Minibinder variants against the MGS-like domain of carbamoyl phosphate synthase

The starting design was a 94-residue helical minibinder that laid its first helix across the target, the MGS-like domain of the carbamoyl phosphate synthase large chain from Thermoplasma volcanium. All structures and binding outcomes here were predicted by computer, and none was measured in an assay.

Target sequence: SILRDIKSVFISVRDDDKPRIIEAASIMKQNGLKIYATMGTSRYLRERGIECETVYRIKDERKPRIYDMILAGYIDLVINTPEMNAGSVRDGFKIRRLCVRKGIPLVTNINLANAYSKCLSYTNIDYREISSYH

Starting binder: MEEEKEELKERSKAELLKIFVAEFIKVAIETIDDKEERKRHAKNAINALKEKYPDVKLSDVIDMYKEQAKNGLKELEELIKEMEELIKEVEEEQ

Folding the sequences together gives this model.
């Protein structure tokens, strides 16, 4: 259900968004959320002291794969702002479709991710900040 | 003081879930070809939200997407105008 309690989050953001996700990720961790991330995002977060577990793309030989974790019900929220390369677009499409079919909330822009963190800090959300992606 | 913080948290949750439902619907449309399937997913999400927050107004989230679309169109129009100006300038130098 879209109303589920959120205890785990998958984060995979484009390089331009990595600096912008740090505060949100820190707040999520402080509020007890378990963070999973793809390798590039995971390394960026860990280098800045934010504990997270690395998960792998659909085509990667390494486990666990994010697709399988979503199928098994381990992920409550997905934050994904992908690069515009062909591989990322294809994987992102499959992950987003799976989330819809599983009823898992999705965040595809960095402003919404930051709005979520404000909610965890008991701050009102200004939805117009979300629309300022461009 | 603590009651005010809890009320603010509940309002923030309602607004966040409203936005999550809107994004969920957008992604359903983008990723699922079958109209009846995506309608089912959208209906389930909307109903879940309204069962908990009956007074929520989803329509103002649509205004957000309309504004985003207008801004994107404006940016593209500006790019095309600059392209046109550069092409004319270079051709006139010939």
């Amino acid at each position: 259900s879209i109303l589920r309690d959120i205890k785990s989050v998958f984060i995979s953001v484009r390089d331009d968004d990595k600096p912008r996700i740090i505060e949100a990720a820190s707040i999520m961790k402080q509020n007890g959320l378990k963070i999973y991330a793809t390798m590039g995002t995971s390394r960026y977060l860990r280098e800045r002291g934010i504990e997270c577990e690395t998960v792998y793309r659909i085509k990667d030989e390494r486990k666990p794969r994010i697709y399988d974790m979503i199928l098994a019900g381990y992920i409550d929220l997905v934050i994904n702002t992908p690069e515009m390369n062909a591989g990322s677009v294809r994987d992102g499409f499959k992950i987003r479709r799976l989330c819809v079919r599983k009823g898992i909330p999705l965040v595809t822009n960095i402003n919404l991710a930051n709005a979520y963190s404000k909610c965890l800090s008991y701050t009102n959300i200004d939805y117009r900040e979300i629309s300022s992606y461009h | 003081m603590e009651e005010e913080k809890e009320e603010l948290k509940e309002r923030s949750k309602a607004e966040l879930l409203k936005i999550f439902v809107a994004e969920f619907i957008k992604v359903a449309i983008e990723t699922i070809d079958d109209k009846e399937e995506r309608k089912r997913h959208a209906k389930n999400a909307i109903n879940a939200l309204k069962e908990k927050y009956p007074d929520v107004k989803l329509s103002d989230v649509i205004d957000m997407y309309k504004e985003q679309a207008k801004n994107g169109l404006k940016e593209l129009e500006e790019l095309i105008k600059e392209m046109e100006e550069l092409i004319k300038e270079v051709e006139e130098e010939q």

Along binder helix 1, L8 and L16 rested on the target helix bearing Y116, C119 and Y122. Binder F20, E23 and F24 met the target loop spanning G103 to T108, while binder V27, A28, T31 and I32 covered the area around target V100. Helix 2 reached target L3 and R101. Each variant was made from, and compared with, the current lead, the best design up to that point.

1. On the starting binder, E37Q was predicted to bind more loosely. Binder E37, in helix 2, had formed a salt bridge with target R101, whereas glutamine only grazed it, and binder H41 lost its contact with the same arginine. Because glutamine is close to glutamate in size, the missing negative charge was the likely cause.

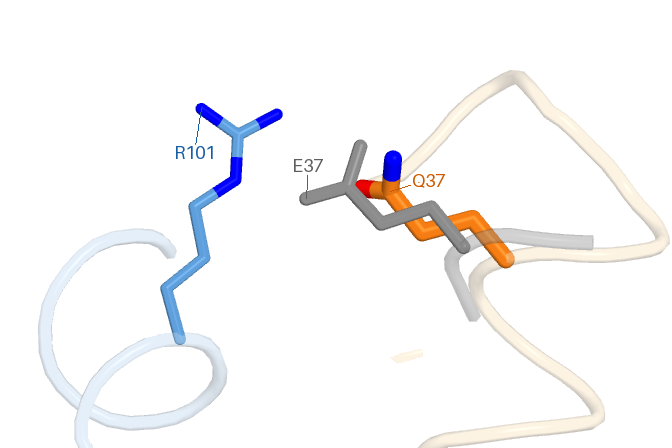
Binder mutation E37Q beside target R101, with the old side chain in gray, the new one in orange and the target in blue. Dashes in these pictures mark polar contacts in a single prediction; only those that persist from model to model count as bonds in the text.

2. The computed effect of I32W was strongly unfavorable for binding. Binder I32, in the loop after helix 1, had nestled against target R97 and V100. With tryptophan there, the binder could not be placed reliably, perhaps because the large ring did not fit the space.

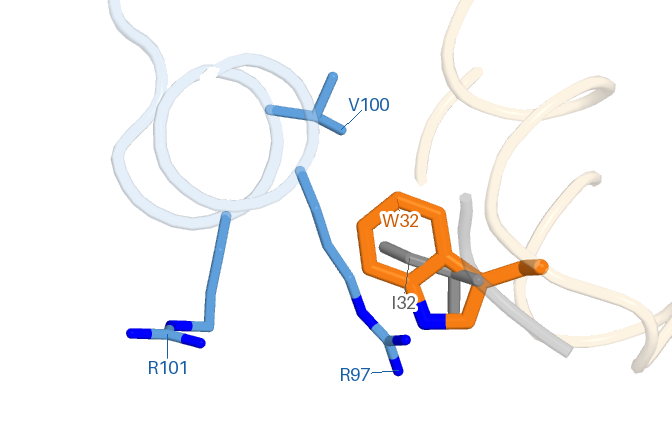
Binder mutation I32W with target R97, V100 and R101.

3. The model indicated that F20N strengthened the interface. Binder F20, midway along helix 1, had lain against target L77, P105, V107 and Y116. Asparagine gave up target L77 and V107, kept P105 and Y116, reached I2 and formed a hydrogen bond to Y116. Binder L16 also gained contact with target L120. A smaller polar group may have satisfied the tyrosine while letting the helix settle better. This variant became the current lead.

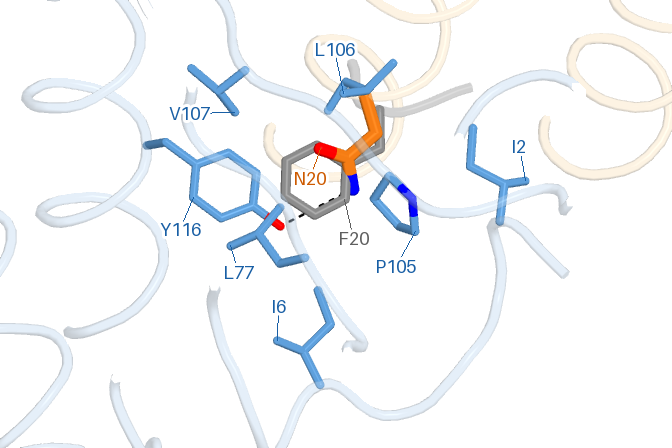
Binder mutation F20N among target I2, L77, P105, V107 and Y116.

4. L16H was a large predicted loss for binding. In helix 1, binder L16 had spanned target Y116, C119 and L120, of which histidine retained only C119. This largely nonpolar patch appeared to suit a branched hydrocarbon much better than a flat, polar ring.

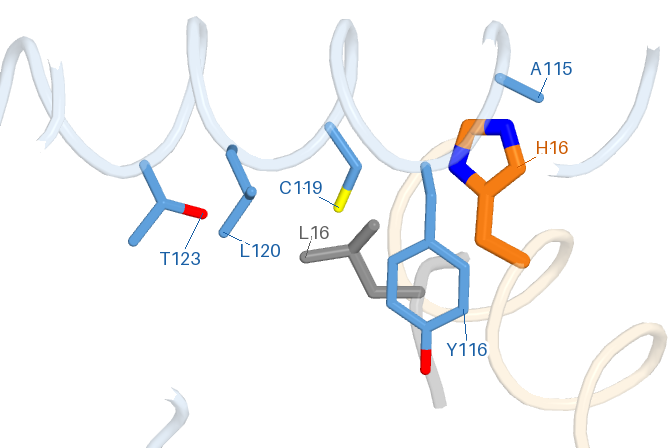
Binder mutation L16H facing target Y116, C119 and L120.

5. With K9M, the binder was expected to hold the target more loosely. Binder K9, early in helix 1, had run alongside target T123 and I125; methionine touched Y122 and T123 instead. Binder L16 also lost target L120 and picked up A115. The uncharged side chain may have drawn this end of the helix into a poorer position.

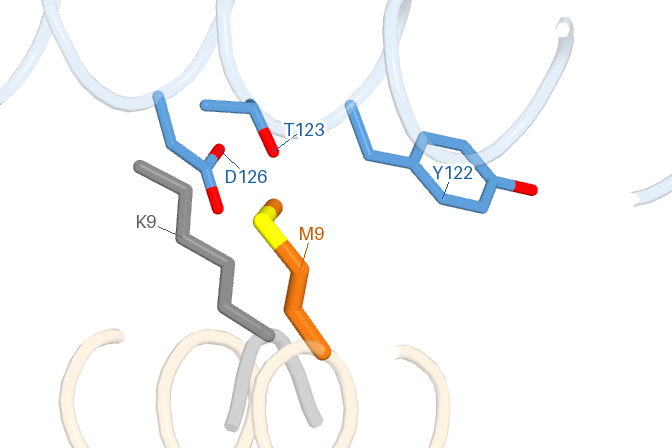
Binder mutation K9M near target Y122, T123 and D126, with the old binder laid onto the new pose.

6. The joint effect of S12Q, H41A, Y53F and M64Y was modelled as unfavorable. Binder position 12 kept its contact with target Y122, and loop position 53 had no lasting contact in either form. In helix 2, H41 had leaned on target V100 and R101, but alanine scarcely reached V100. In helix 3, M64 had covered target L112, while tyrosine merely brushed target N109. Lost packing was a plausible cause, although this variant could not single out a mutation.

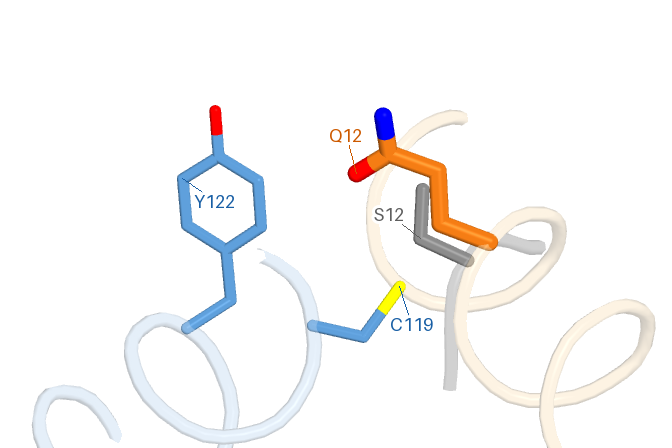
Binder mutation S12Q near target C119 and Y122, with the old binder superimposed on the new pose.

7. According to the model, S12Y left the interface about as strong as before. Binder S12, in helix 1, had touched target Y122, and tyrosine reached target C119 as well. There seemed to be room for a ring, but the extra contact brought no clear benefit, and the current lead kept serine.

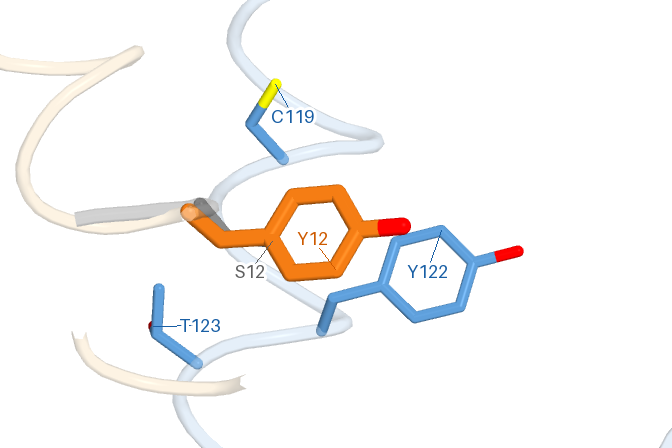
Binder mutation S12Y with target C119, Y122 and T123.

8. A28S was roughly binding-neutral in the prediction. Binder A28, late in helix 1, had sat against target V100, which serine touched only lightly. Binder I32 also lost target V100, while binder F24 gained target I104. Serine was probably small enough to be tolerated despite its polarity, but it was not carried forward.

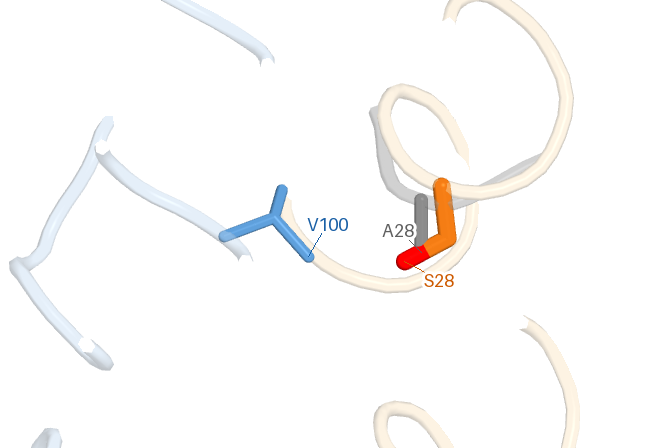
Binder mutation A28S opposite target V100.

9. A binder carrying K9R, E15L, E30D and E37Y was predicted to bind far more loosely. In helix 1, K9 had contacted target T123 and I125, E15 had met target C119, and E30 had skimmed target F93. No dependable arrangement emerged for the variant. Removing the salt bridge from binder E37 to target R101 may have contributed, as with E37Q, but the other mutations could also have mattered.

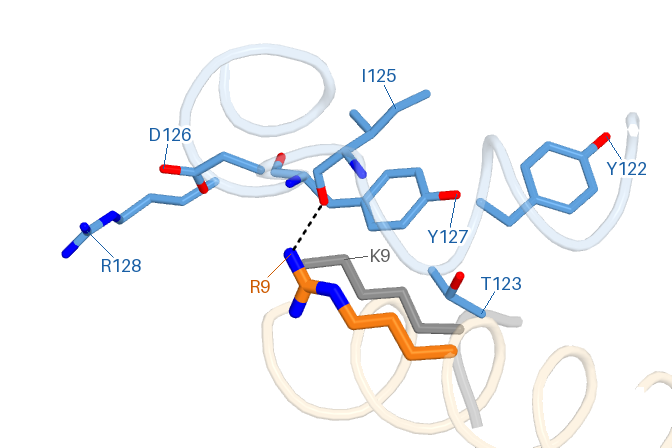
Binder mutation K9R near target Y122, T123, I125 and D126.

10. Taken alone, S12Q had an unfavorable computed effect. Serine had rested on target Y122, whereas glutamine made only glancing contact with Y122 and C119. As in variant 6, binder K9, E15 and L16 lost target T123, C119 and L120, respectively. Since tyrosine was tolerated, size alone was an unlikely explanation; a flexible polar amide may have suited this surface poorly.

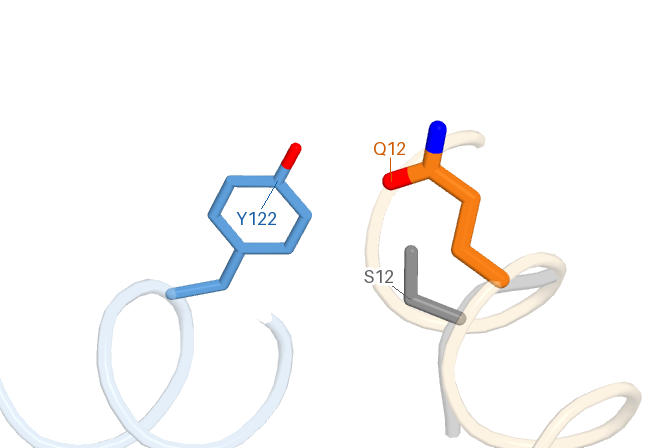
Binder mutation S12Q beside target Y122, with the old binder laid onto the new pose.

11. The model had A28Y weakening the interface. Tyrosine still met target V100, as alanine had, but neighbouring binder residues V27 and I32 lost target L106 and R97, respectively. Contacts gained earlier in helix 1 did not compensate. The ring may have propped the end of the helix away from the target.

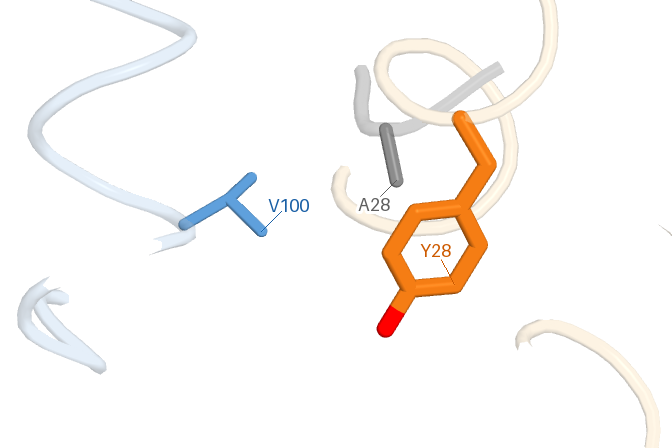
Binder mutation A28Y opposite target V100.

12. Together, K13T, E23L, A28P and I32V were a large predicted loss. Binder E23 had hydrogen-bonded to the side chain and backbone of target T108. Binder K13 had touched target T123, and binder A28 and I32 had flanked target V100. The variant's placement was too uncertain to read contacts from. Leucine cannot make those hydrogen bonds and proline tends to disrupt helices, so both were plausible causes, though neither was tested alone.

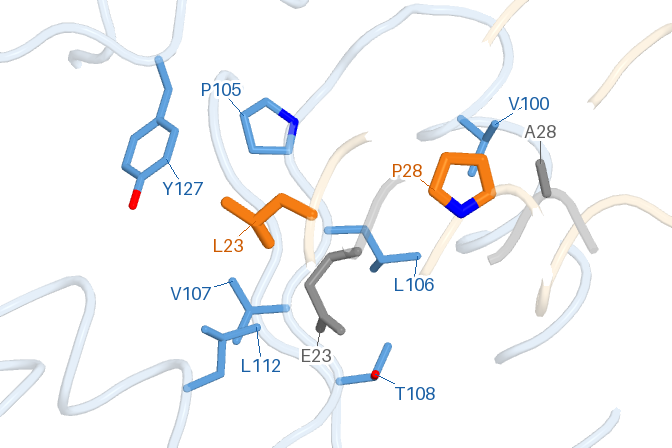
Binder mutations E23L and A28P with target V100, V107, T108 and L112.

13. With A28M, modelled binding was looser. Methionine preserved alanine's contact with target V100, but binder F24 lost target G103 and binder A48 lost target L3. Alongside the serine and tyrosine results, this suggested that position 28 lay too close to the target for a large side chain, even a flexible one.

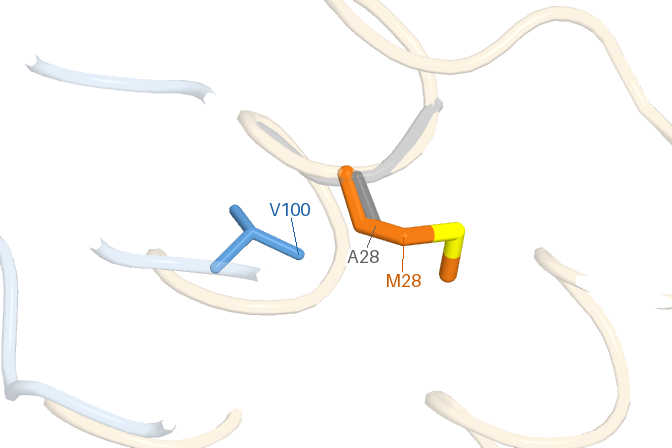
Binder mutation A28M opposite target V100.

14. The predicted effect of I19A, F24Y, A42V and Q94E was strongly unfavorable. Binder I19 had contacted target Y116, while alanine met target L112. Binder F24 had rested on target I2, V100 and G103; tyrosine left I2 and hydrogen-bonded to the backbone of V100 and G103. Binder positions 42 and 94 made no sustained contact before or after. The binder shifted as a whole, and the new hydrogen bonds apparently failed to offset the disturbed packing. No single mutation could be blamed.

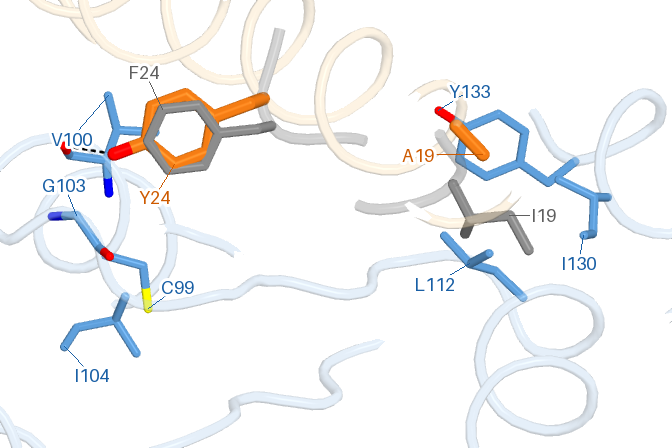
Binder mutations F24Y and I19A with target V100, G103 and L112.

15. In the model, E4K, K5R, L17Y and E67K together strengthened the interface. Binder K5, near the start of helix 1, had lacked a regular partner, but arginine formed salt bridges with target D126 and E129. Binder Y17 lay against target L3 as leucine had, and binder positions 4 and 67 still made no stable contact. Better charge matching with this acidic stretch was a reasonable inference, though no mutation was isolated. All four passed into the current lead.

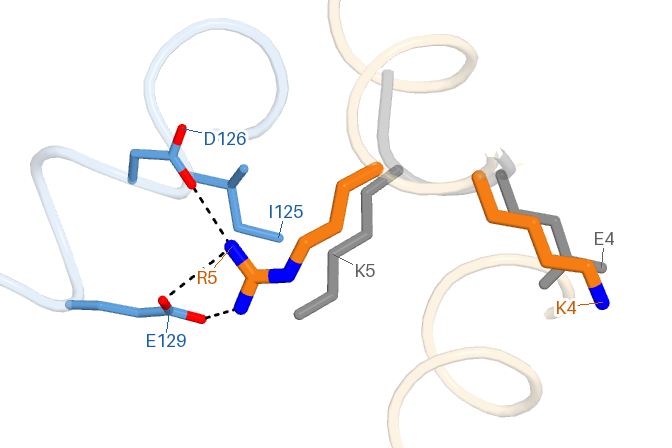
Binder mutations K5R and E4K near target I125, D126 and E129.

16. L8M was a computed loss for binding. Binder L8, in helix 1, had pressed against target Y122, while methionine only skimmed Y122 and I125. Binder K9 gained target D126, but binder S12 lost target C119. Leucine's compact branch probably fitted the aromatic ring better than a longer, more mobile chain.

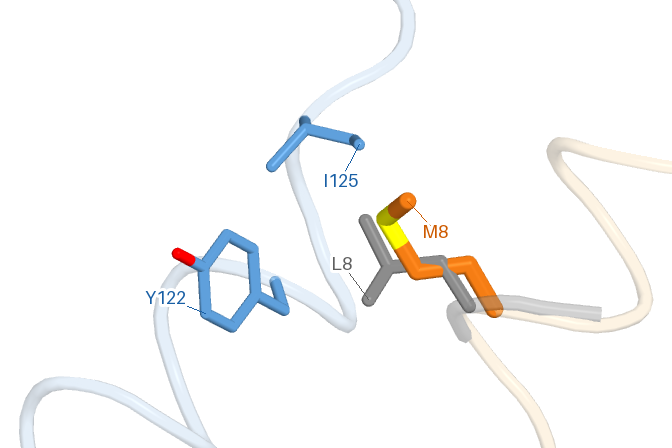
Binder mutation L8M beside target Y122 and I125.

17. With L73D, the binder was predicted to bind more tightly. Position 73 lay in a binder loop, where neither leucine nor aspartate held any lasting contact with the target. Elsewhere, binder H41 gained packing against target R101, but the contacts did not really explain the result. L73D was kept in the current lead.

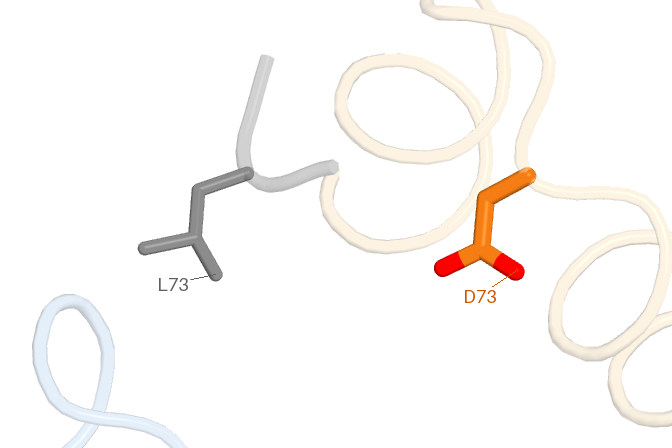
Binder mutation L73D, with the old binder laid onto the new pose and no target residue near enough to draw.

18. The combination of L16M, Y17F, K26L and E30S had a strongly unfavorable modelled effect. In helix 1, L16 had covered target Y116, C119, L120 and T123, and Y17 had met target L3. Binder K26 had hydrogen-bonded to target T108, and binder E30 had grazed target F93. The variant gave no trustworthy bound structure. Reshaping position 16 or losing the hydrogen bond could have been responsible, but the effects were not separable.

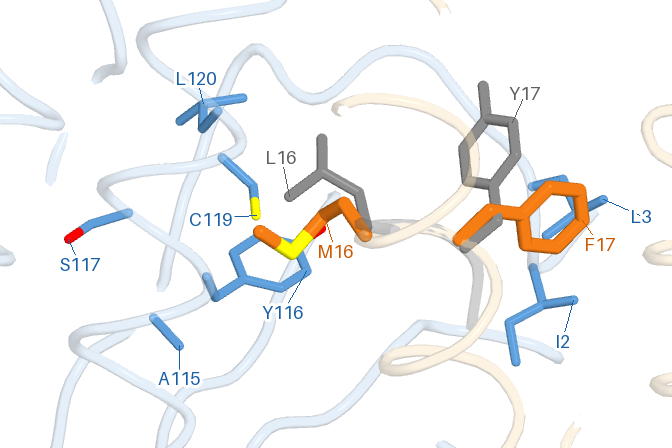
Binder mutations L16M and Y17F near target L3, Y116, C119 and L120, with the variant laid onto the earlier design's pose.

19. The model suggested that S12M left the strength of the interface about the same. Methionine kept serine's contact with target Y122 and added C119, while binder H41 lost target R101. As with tyrosine, wider coverage at this site offered no clear advantage, and the current lead was unchanged.

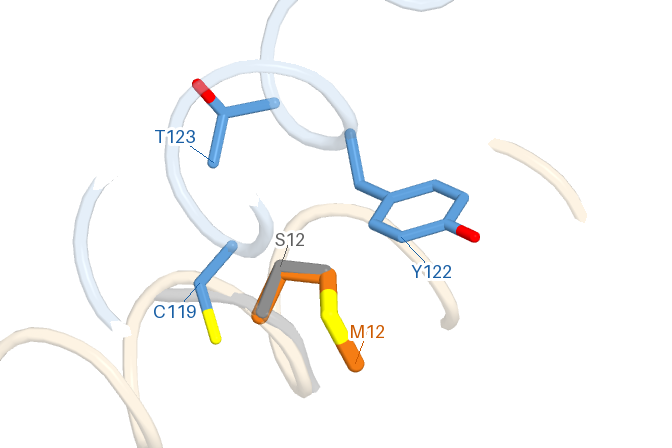
Binder mutation S12M with target C119, Y122 and T123.

The best design overall was variant 17, which carried E4K, K5R, L17Y, F20N, E67K and L73D. Its predicted binding was far better than that of the starting design, and its interface was modelled with confidence.

Final binder: MEEKREELKERSKAELYKINVAEFIKVAIETIDDKEERKRHAKNAINALKEKYPDVKLSDVIDMYKKQAKNGDKELEELIKEMEELIKEVEEEQ

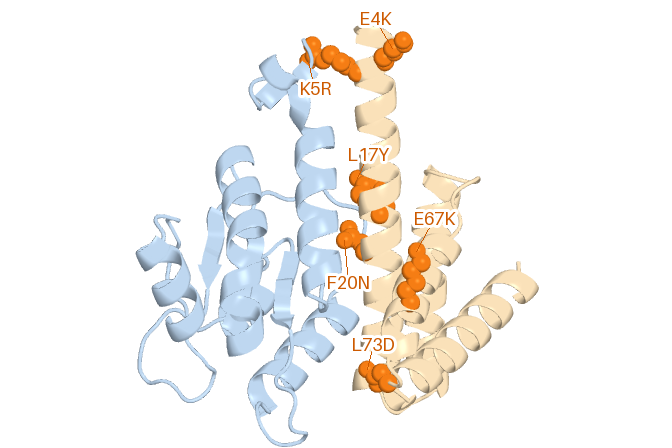
The whole final complex, with the target in pale blue, the binder in pale orange and the side chains that differ from the start as orange spheres.

The predictions favored a binder whose first helix carried most of the interface. They preferred leucine at binder position 8, against target Y122, and at position 16, against target Y116, C119 and L120. At binder position 20, an asparagine hydrogen-bonded to target Y116 did better than phenylalanine. The best design also kept binder E23 and K26 bonded to target T108, and binder F24 against target I2, V100 and G103, although these were only changed in combinations.

Around target V100, the predictions favored a small side chain at binder position 28 and isoleucine over tryptophan at 32. Complementary charges flanked the site: binder E37 paired with target R101 at one end, and binder R5 and K9 with target D126 at the other, though R5 was only tested alongside other mutations. Aspartate at binder position 73 was favored for reasons that remained unclear. The binder changes to avoid, by these predictions, were bulk at 28 or 32, histidine at 16, glutamine at 12, methionine at 8 or 9, and loss of the negative charge at 37.